Researcher: The target is a KilA-N DNA-binding domain-containing protein from Spiribacter, possibly a single domain of it: MSNPGERPLDYRGQAVVTLRQIDRHNGAAKGTAFRAFKHADIPLVEGRDFFVVPLDRPSDPATESLLLRARQTNAVYSSSRALILLTRHAYARLAAAANLSPL

The starting binder is a nanobody: EVQLVESGGGVVQPGGSLRLSCAASGFTFSKYNLYWYRQAAGIERELIAAISIKGRTVYVDSVKGRFTISRDNSENTMYLQMNSLRAEDTGLYYCARASEATSGLVISRASVGSWGQGTLVTVSS

Modelled complex:
Amino acid sequence: MSNPGERPLDYRGQAVVTLRQIDRHNGAAKGTAFRAFKHADIPLVEGRDFFVVPLDRPSDPATESLLLRARQTNAVYSSSRALILLTRHAYARLAAAANLSPL
Amino acid sequence: EVQLVESGGGVVQPGGSLRLSCAASGFTFSKYNLYWYRQAAGIERELIAAISIKGRTVYVDSVKGRFTISRDNSENTMYLQMNSLRAEDTGLYYCARASEATSGLVISRASVGSWGQGTLVTVSS
Repeated sequence: MSNPGERPLDYRGQAVVTLRQIDRHNGAAKGTAFRAFKHADIPLVEGRDFFVVPLDRPSDPATESLLLRARQTNAVYSSSRALILLTRHAYARLAAAANLSPL
Repeated sequence: EVQLVESGGGVVQPGGSLRLSCAASGFTFSKYNLYWYRQAAGIERELIAAISIKGRTVYVDSVKGRFTISRDNSENTMYLQMNSLRAEDTGLYYCARASEATSGLVISRASVGSWGQGTLVTVSS
């Protein structure tokens, strides 16, 4: 399922994935990963399991570098007001709970 | 109106125990995820434990194995049992409720809709 050459995103030293990357990985329609995330029957804690980066205002330079790479690799839906980044570990737990494909 | 009232804070020696209570009113208690946050001097409030409407729990690493969150929907009360207390556990402990009645347990400061006033826990010898 996962492609070894597929672009890893790095946020504060952690491998992360966006909701769009998750939807592509699962062959799923836009919004599928977001609904799974929002309604997960597992705890997901901001700052540990996921991060939220606003897209409607500037961020620090390191975060802006992540955003540039995410946009260059089409990992951000154009309609998003904020980018949700899940750690790979958090996605593994979400995938098990929501019956999504592991990375 | 939503009210969350913490109690059970106090002064305790290292290694001791305390049980905090959060009495809730003004909403359908069983429909909301609940949280304990704490605030040490000079830092932001931090999540320490959460409990979902289905009873699923989460703990931050610093309290895991020492603290137990629970809820009693028949008494509209949430609890925090704190064992093996350490000096770094000193702080103001807040009860919190999710902003929406939801089944998901996505936890962030932004998802908190209501706060209690806090109860002080001091761990010192």

Where do they meet?

Modeller: The binder's CDR3 loop runs along a target loop, with L105 and I107 making backbone hydrogen bonds to target L44, and I107 also to target E46. Binder V106 faces a largely hydrophobic patch around target F37 and F50, while R56 and V58 in CDR2 touch target P43. Numbering is sequential along each chain, not by an antibody scheme. All structures and binding effects here come from computation rather than measurement.

Researcher: The first round is S to W at position 111 in CDR3, where serine has no lasting contact with the target. What happens?

Modeller: Predicted affinity increases, and this becomes the running best. W111 lies against target F37 and F50, so its large ring probably reaches aromatic surface that serine cannot.

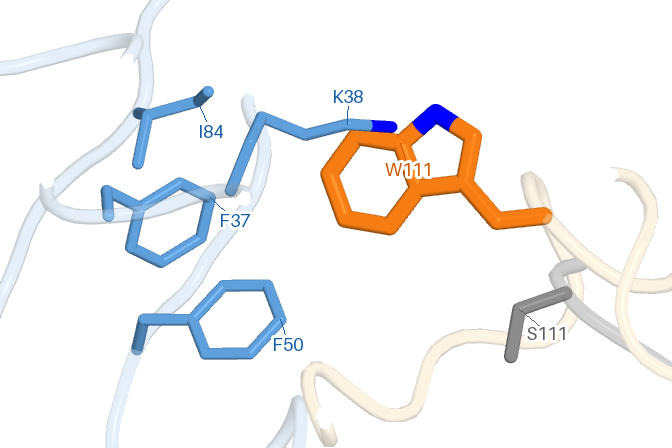
S to W at position 111, with the old side chain gray, the new one orange, and target F37, K38, F50 and I84 blue. Here and below, any dashes link polar atoms that lie close in one sampled model; the discussion ignores those that don't recur across predictions.

Researcher: What about V to Y at position 106? The valine touches target F37, K38, L44 and F50.

Modeller: That scores below the running best. Tyrosine keeps F37 and K38, hydrogen bonding to the latter, and binder W111 gains target V52. But position 106 loses L44 and F50, suggesting that the ring is too large to sit where valine does.

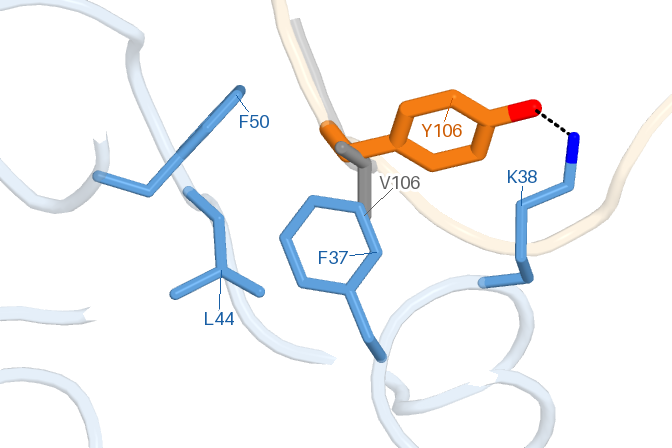
V to Y at position 106, with target F37, K38, L44 and F50.

Researcher: Binder S108, also in CDR3, hydrogen bonds to target E46 and touches E46 and F50. How does S to N at position 108 fare?

Modeller: Predicted affinity decreases sharply. The asparagine cannot be placed reliably, so there are no contacts to explain the loss.

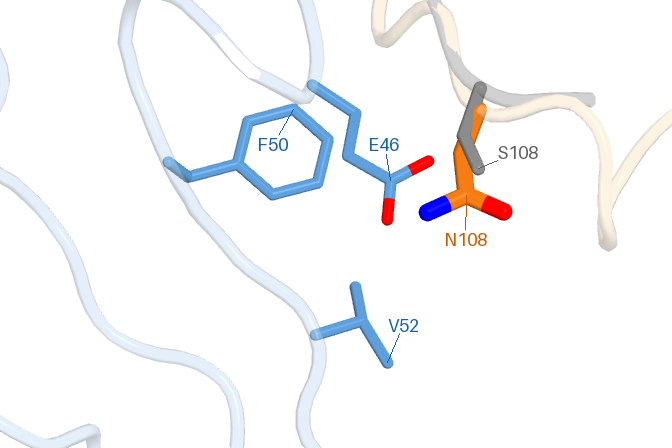
S to N at position 108, with target E46, F50 and V52.

Researcher: And S to M at position 108, replacing that same serine beside target E46 and F50?

Modeller: The modelled interface improves greatly, and M108 joins W111 in the running best. Methionine meets target F37, F50 and V52. Binder R109 gains a backbone hydrogen bond to target E46, and W111 trades target F50 for F34 and K38. Covering the hydrophobic patch, along with these adjustments, appears to outweigh serine's hydrogen bond.

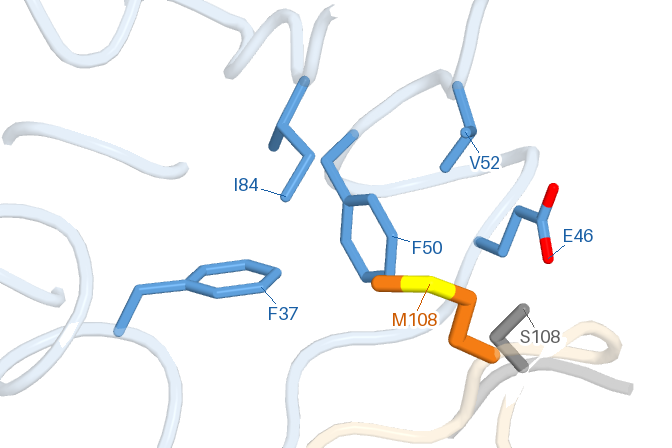
S to M at position 108, with target F37, E46, F50, V52 and I84.

Researcher: Binder I107 pairs its backbone with target L44 and E46 and rests against V45. What does I to F at position 107 do?

Modeller: It is expected to reduce affinity. The backbone bonds survive, but the ring touches target P43 instead of V45, while binder L105 gains target D41 and I42. Isoleucine's compact shape may suit this stretch better.

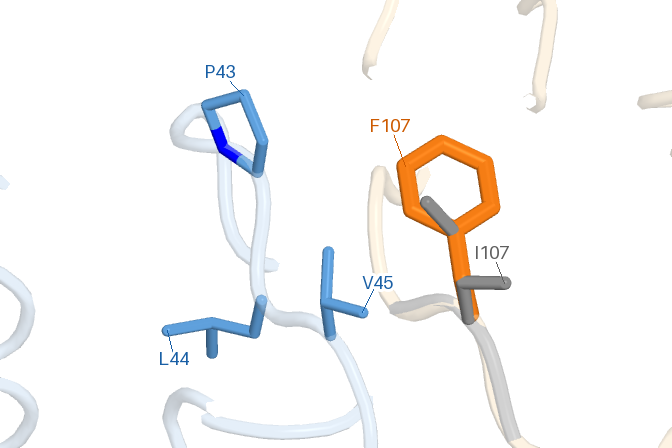
I to F at position 107, with target P43, L44 and V45.

Researcher: How about I to W at position 107, again starting from the isoleucine against target V45?

Modeller: It scores far below the running best. Tryptophan retains both the backbone pairing and V45, so the contacts do not explain the drop. Its bulk may be hard to accommodate.

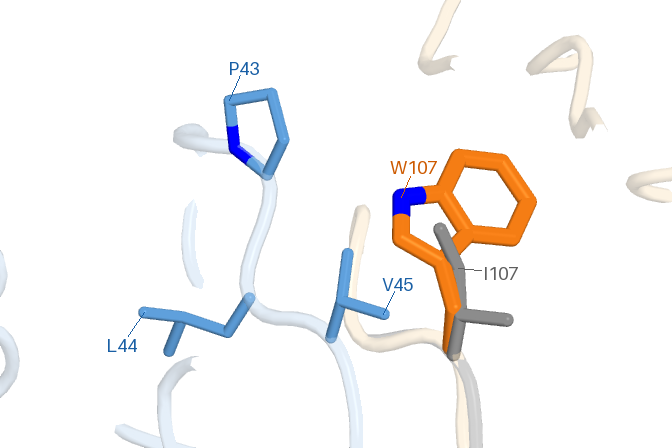
I to W at position 107, with target P43, L44 and V45.

Researcher: Binder W111 now touches target F34, F37 and K38. What follows from W to F at position 111?

Modeller: The substitution is predicted to destabilize the complex. Phenylalanine keeps F34 and K38 but loses F37, probably because the smaller ring spans less of the helix. Elsewhere, binder M108 gains target I84, and binder K64 approaches target R48, a potentially repulsive pairing.

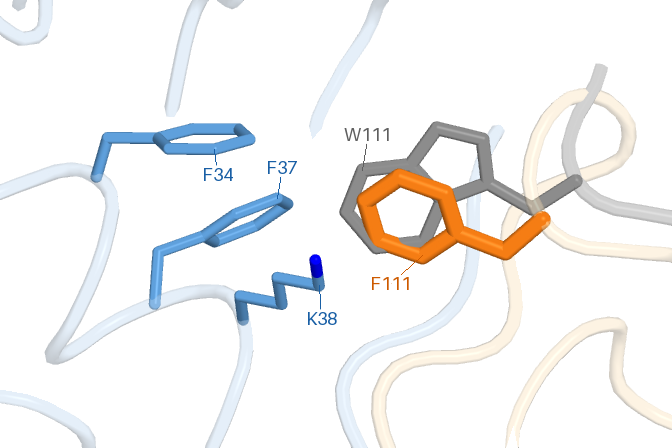
W to F at position 111, with target F34, F37 and K38.

Researcher: And M to L at position 108, where methionine reaches target F37, F50 and V52?

Modeller: Predicted affinity decreases. Leucine touches target E46 and F50 but misses F37 and V52. Being hydrophobic seems insufficient here without methionine's longer, flexible chain.

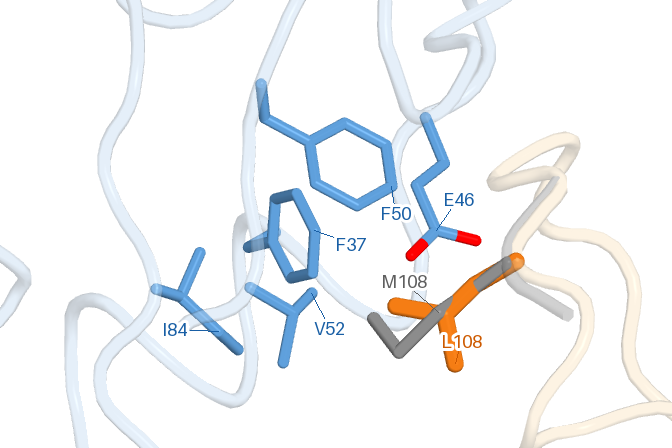
M to L at position 108, with target F37, E46, F50, V52 and I84.

Researcher: Binder L105 lies against target P43, with backbone hydrogen bonds to A40 and L44. What about L to H at position 105?

Modeller: The modelled interface deteriorates badly, and the histidine's placement is uncertain. A polar ring may be a poor partner for the proline's hydrocarbon surface.

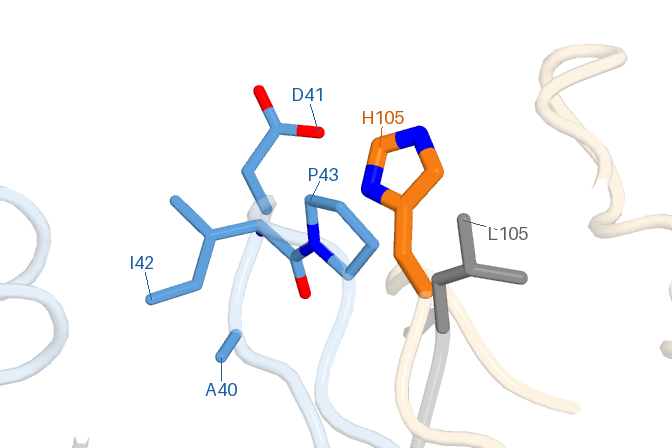
L to H at position 105, with target A40, D41, I42 and P43.

Researcher: What does W to Y at position 111 do, given tryptophan's contacts with target F34, F37 and K38?

Modeller: It is expected to reduce affinity greatly. Tyrosine only grazes F34. It fares worse than phenylalanine, perhaps because its hydroxyl is costly to bury against nonpolar surface.

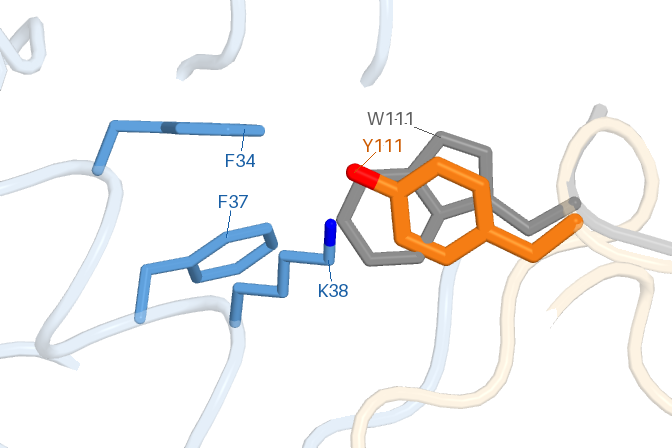
W to Y at position 111, with target F34, F37 and K38.

Researcher: Take I to K at position 107, where isoleucine touches target V45 between its backbone partners L44 and E46. What is predicted?

Modeller: Predicted affinity decreases steeply, and no dependable arrangement emerges for lysine. Putting a charge against the nonpolar valine is one possible cause.

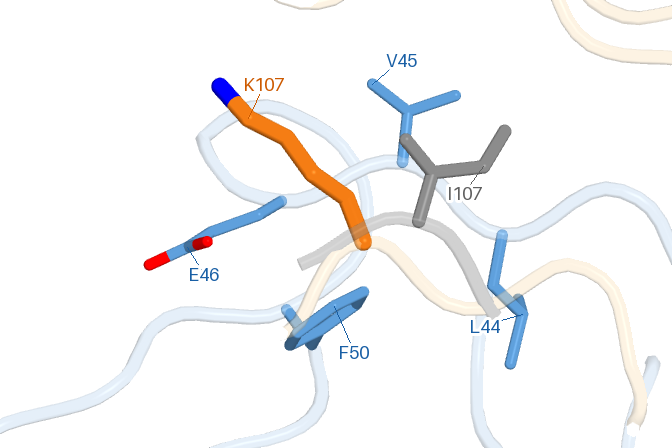
I to K at position 107, with target L44, V45, E46 and F50.

Researcher: Earlier in CDR3, S103 just brushes target H39. How does S to T at position 103 compare?

Modeller: It scores about level with the running best, so serine stays. Threonine makes no persistent target contact, though binder L105 picks up target I42. The position looks peripheral.

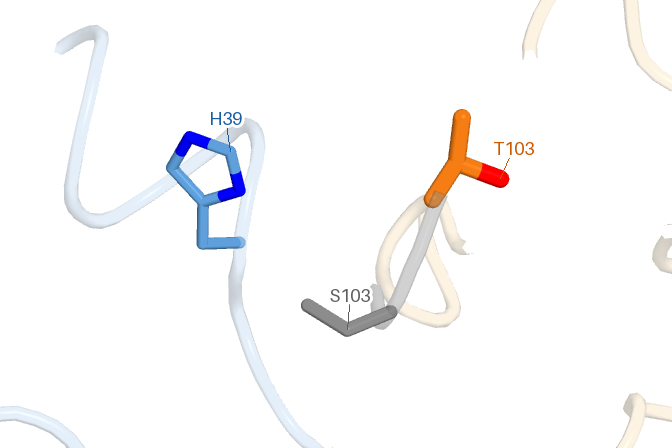
S to T at position 103, with target H39.

Researcher: And L to E at position 105, replacing the leucine against target P43?

Modeller: That is predicted to destabilize the complex severely. Glutamate cannot be positioned with confidence. As with histidine, polarity may be the problem, and nearby target D41 could also repel its charge.

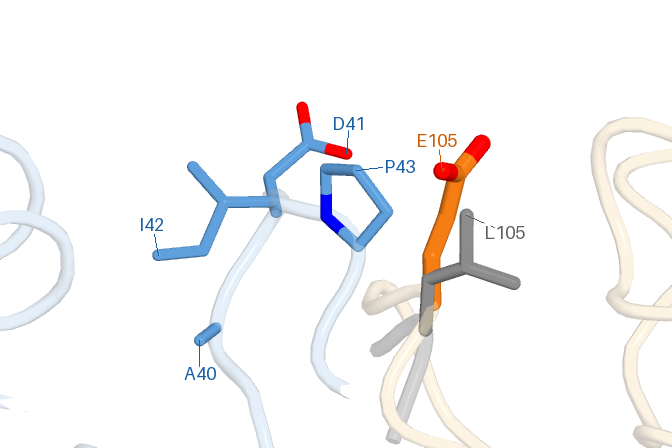
L to E at position 105, with target A40, D41, I42 and P43.

Researcher: Binder T102 in CDR3 makes only glancing contact with target K38 and H39. What comes of T to S at position 102?

Modeller: Predicted affinity is essentially unchanged, and threonine stays. Serine has no stable target contact, binder L105 gains target I42, and binder I107 loses target V45. Threonine's methyl group apparently contributes little.

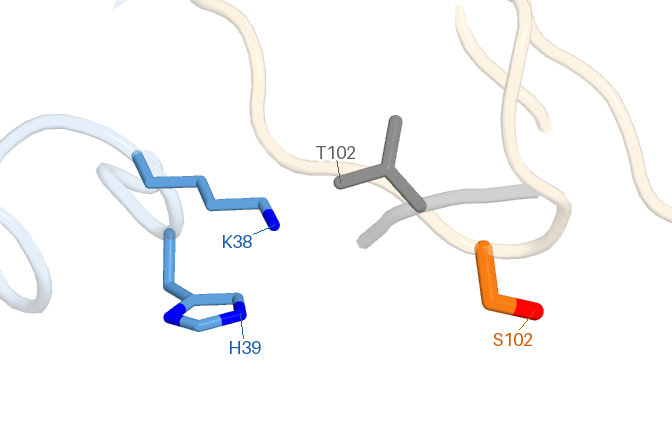
T to S at position 102, with target K38 and H39.

Researcher: What about L to F at position 105, where leucine touches target P43 and bonds through its backbone to A40 and L44?

Modeller: It is expected to enhance affinity, and F105 enters the running best. It keeps the P43 contact and the L44 bond, though not the A40 bond. No new partner explains the gain, but a nonpolar aromatic face may stack especially well against proline.

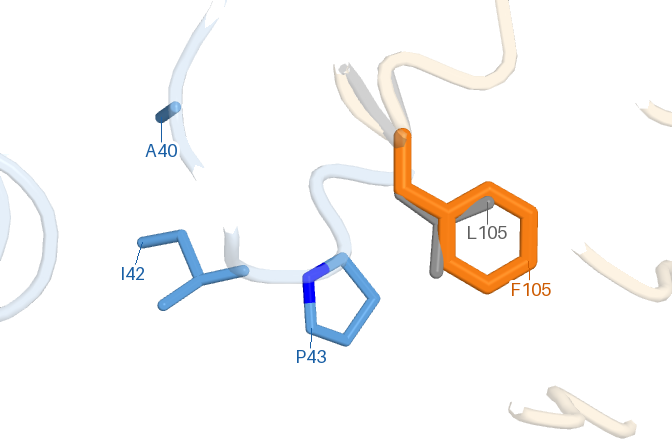
L to F at position 105, with target A40, I42 and P43.

Researcher: And V to T at position 106, with valine sitting among target F37, K38, L44 and F50?

Modeller: The modelled interface is about as good as before, so valine remains. Threonine keeps F37, L44 and F50, loses K38, and hydrogen bonds to the F37 backbone, while binder V58 gains target V45. Its valine-like shape probably preserves the fit, with the hydrogen bond offsetting the added polarity.

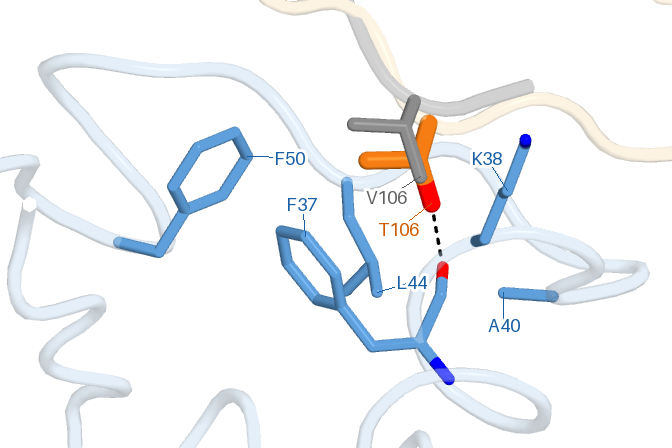
V to T at position 106, with target F37, K38, A40, L44 and F50.

Researcher: Which design is best overall?

Modeller: The one carrying F105, M108 and W111, which scores far above the start and has a confidently predicted interface: EVQLVESGGGVVQPGGSLRLSCAASGFTFSKYNLYWYRQAAGIERELIAAISIKGRTVYVDSVKGRFTISRDNSENTMYLQMNSLRAEDTGLYYCARASEATSGFVIMRAWVGSWGQGTLVTVSS

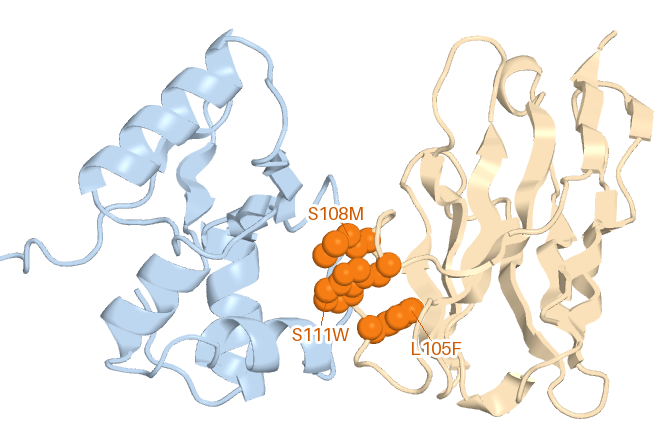
The whole final complex, with the target pale blue, the binder pale orange, and side chains that differ from the start as orange spheres.

Researcher: So what does this target want from a binder?

Modeller: The predictions favor a CDR3 that pairs its backbone with target L44 and E46 and covers the neighboring hydrophobic surface. On the binder, that means phenylalanine at 105 against target P43, a small branched residue at 106, and isoleucine at 107 beside target V45. Long, flexible methionine at 108 reaches target F37, F50 and V52, and tryptophan at 111 spans target F34, F37 and K38. Binder K54 and E100 form salt bridges to target D41 and K38 respectively, though no round tests them, and small changes at binder 102 and 103 matter little.

The predictions disfavor histidine or glutamate at 105, tyrosine at 106, aromatic rings or lysine at 107, shorter side chains at 108, and smaller ones at 111.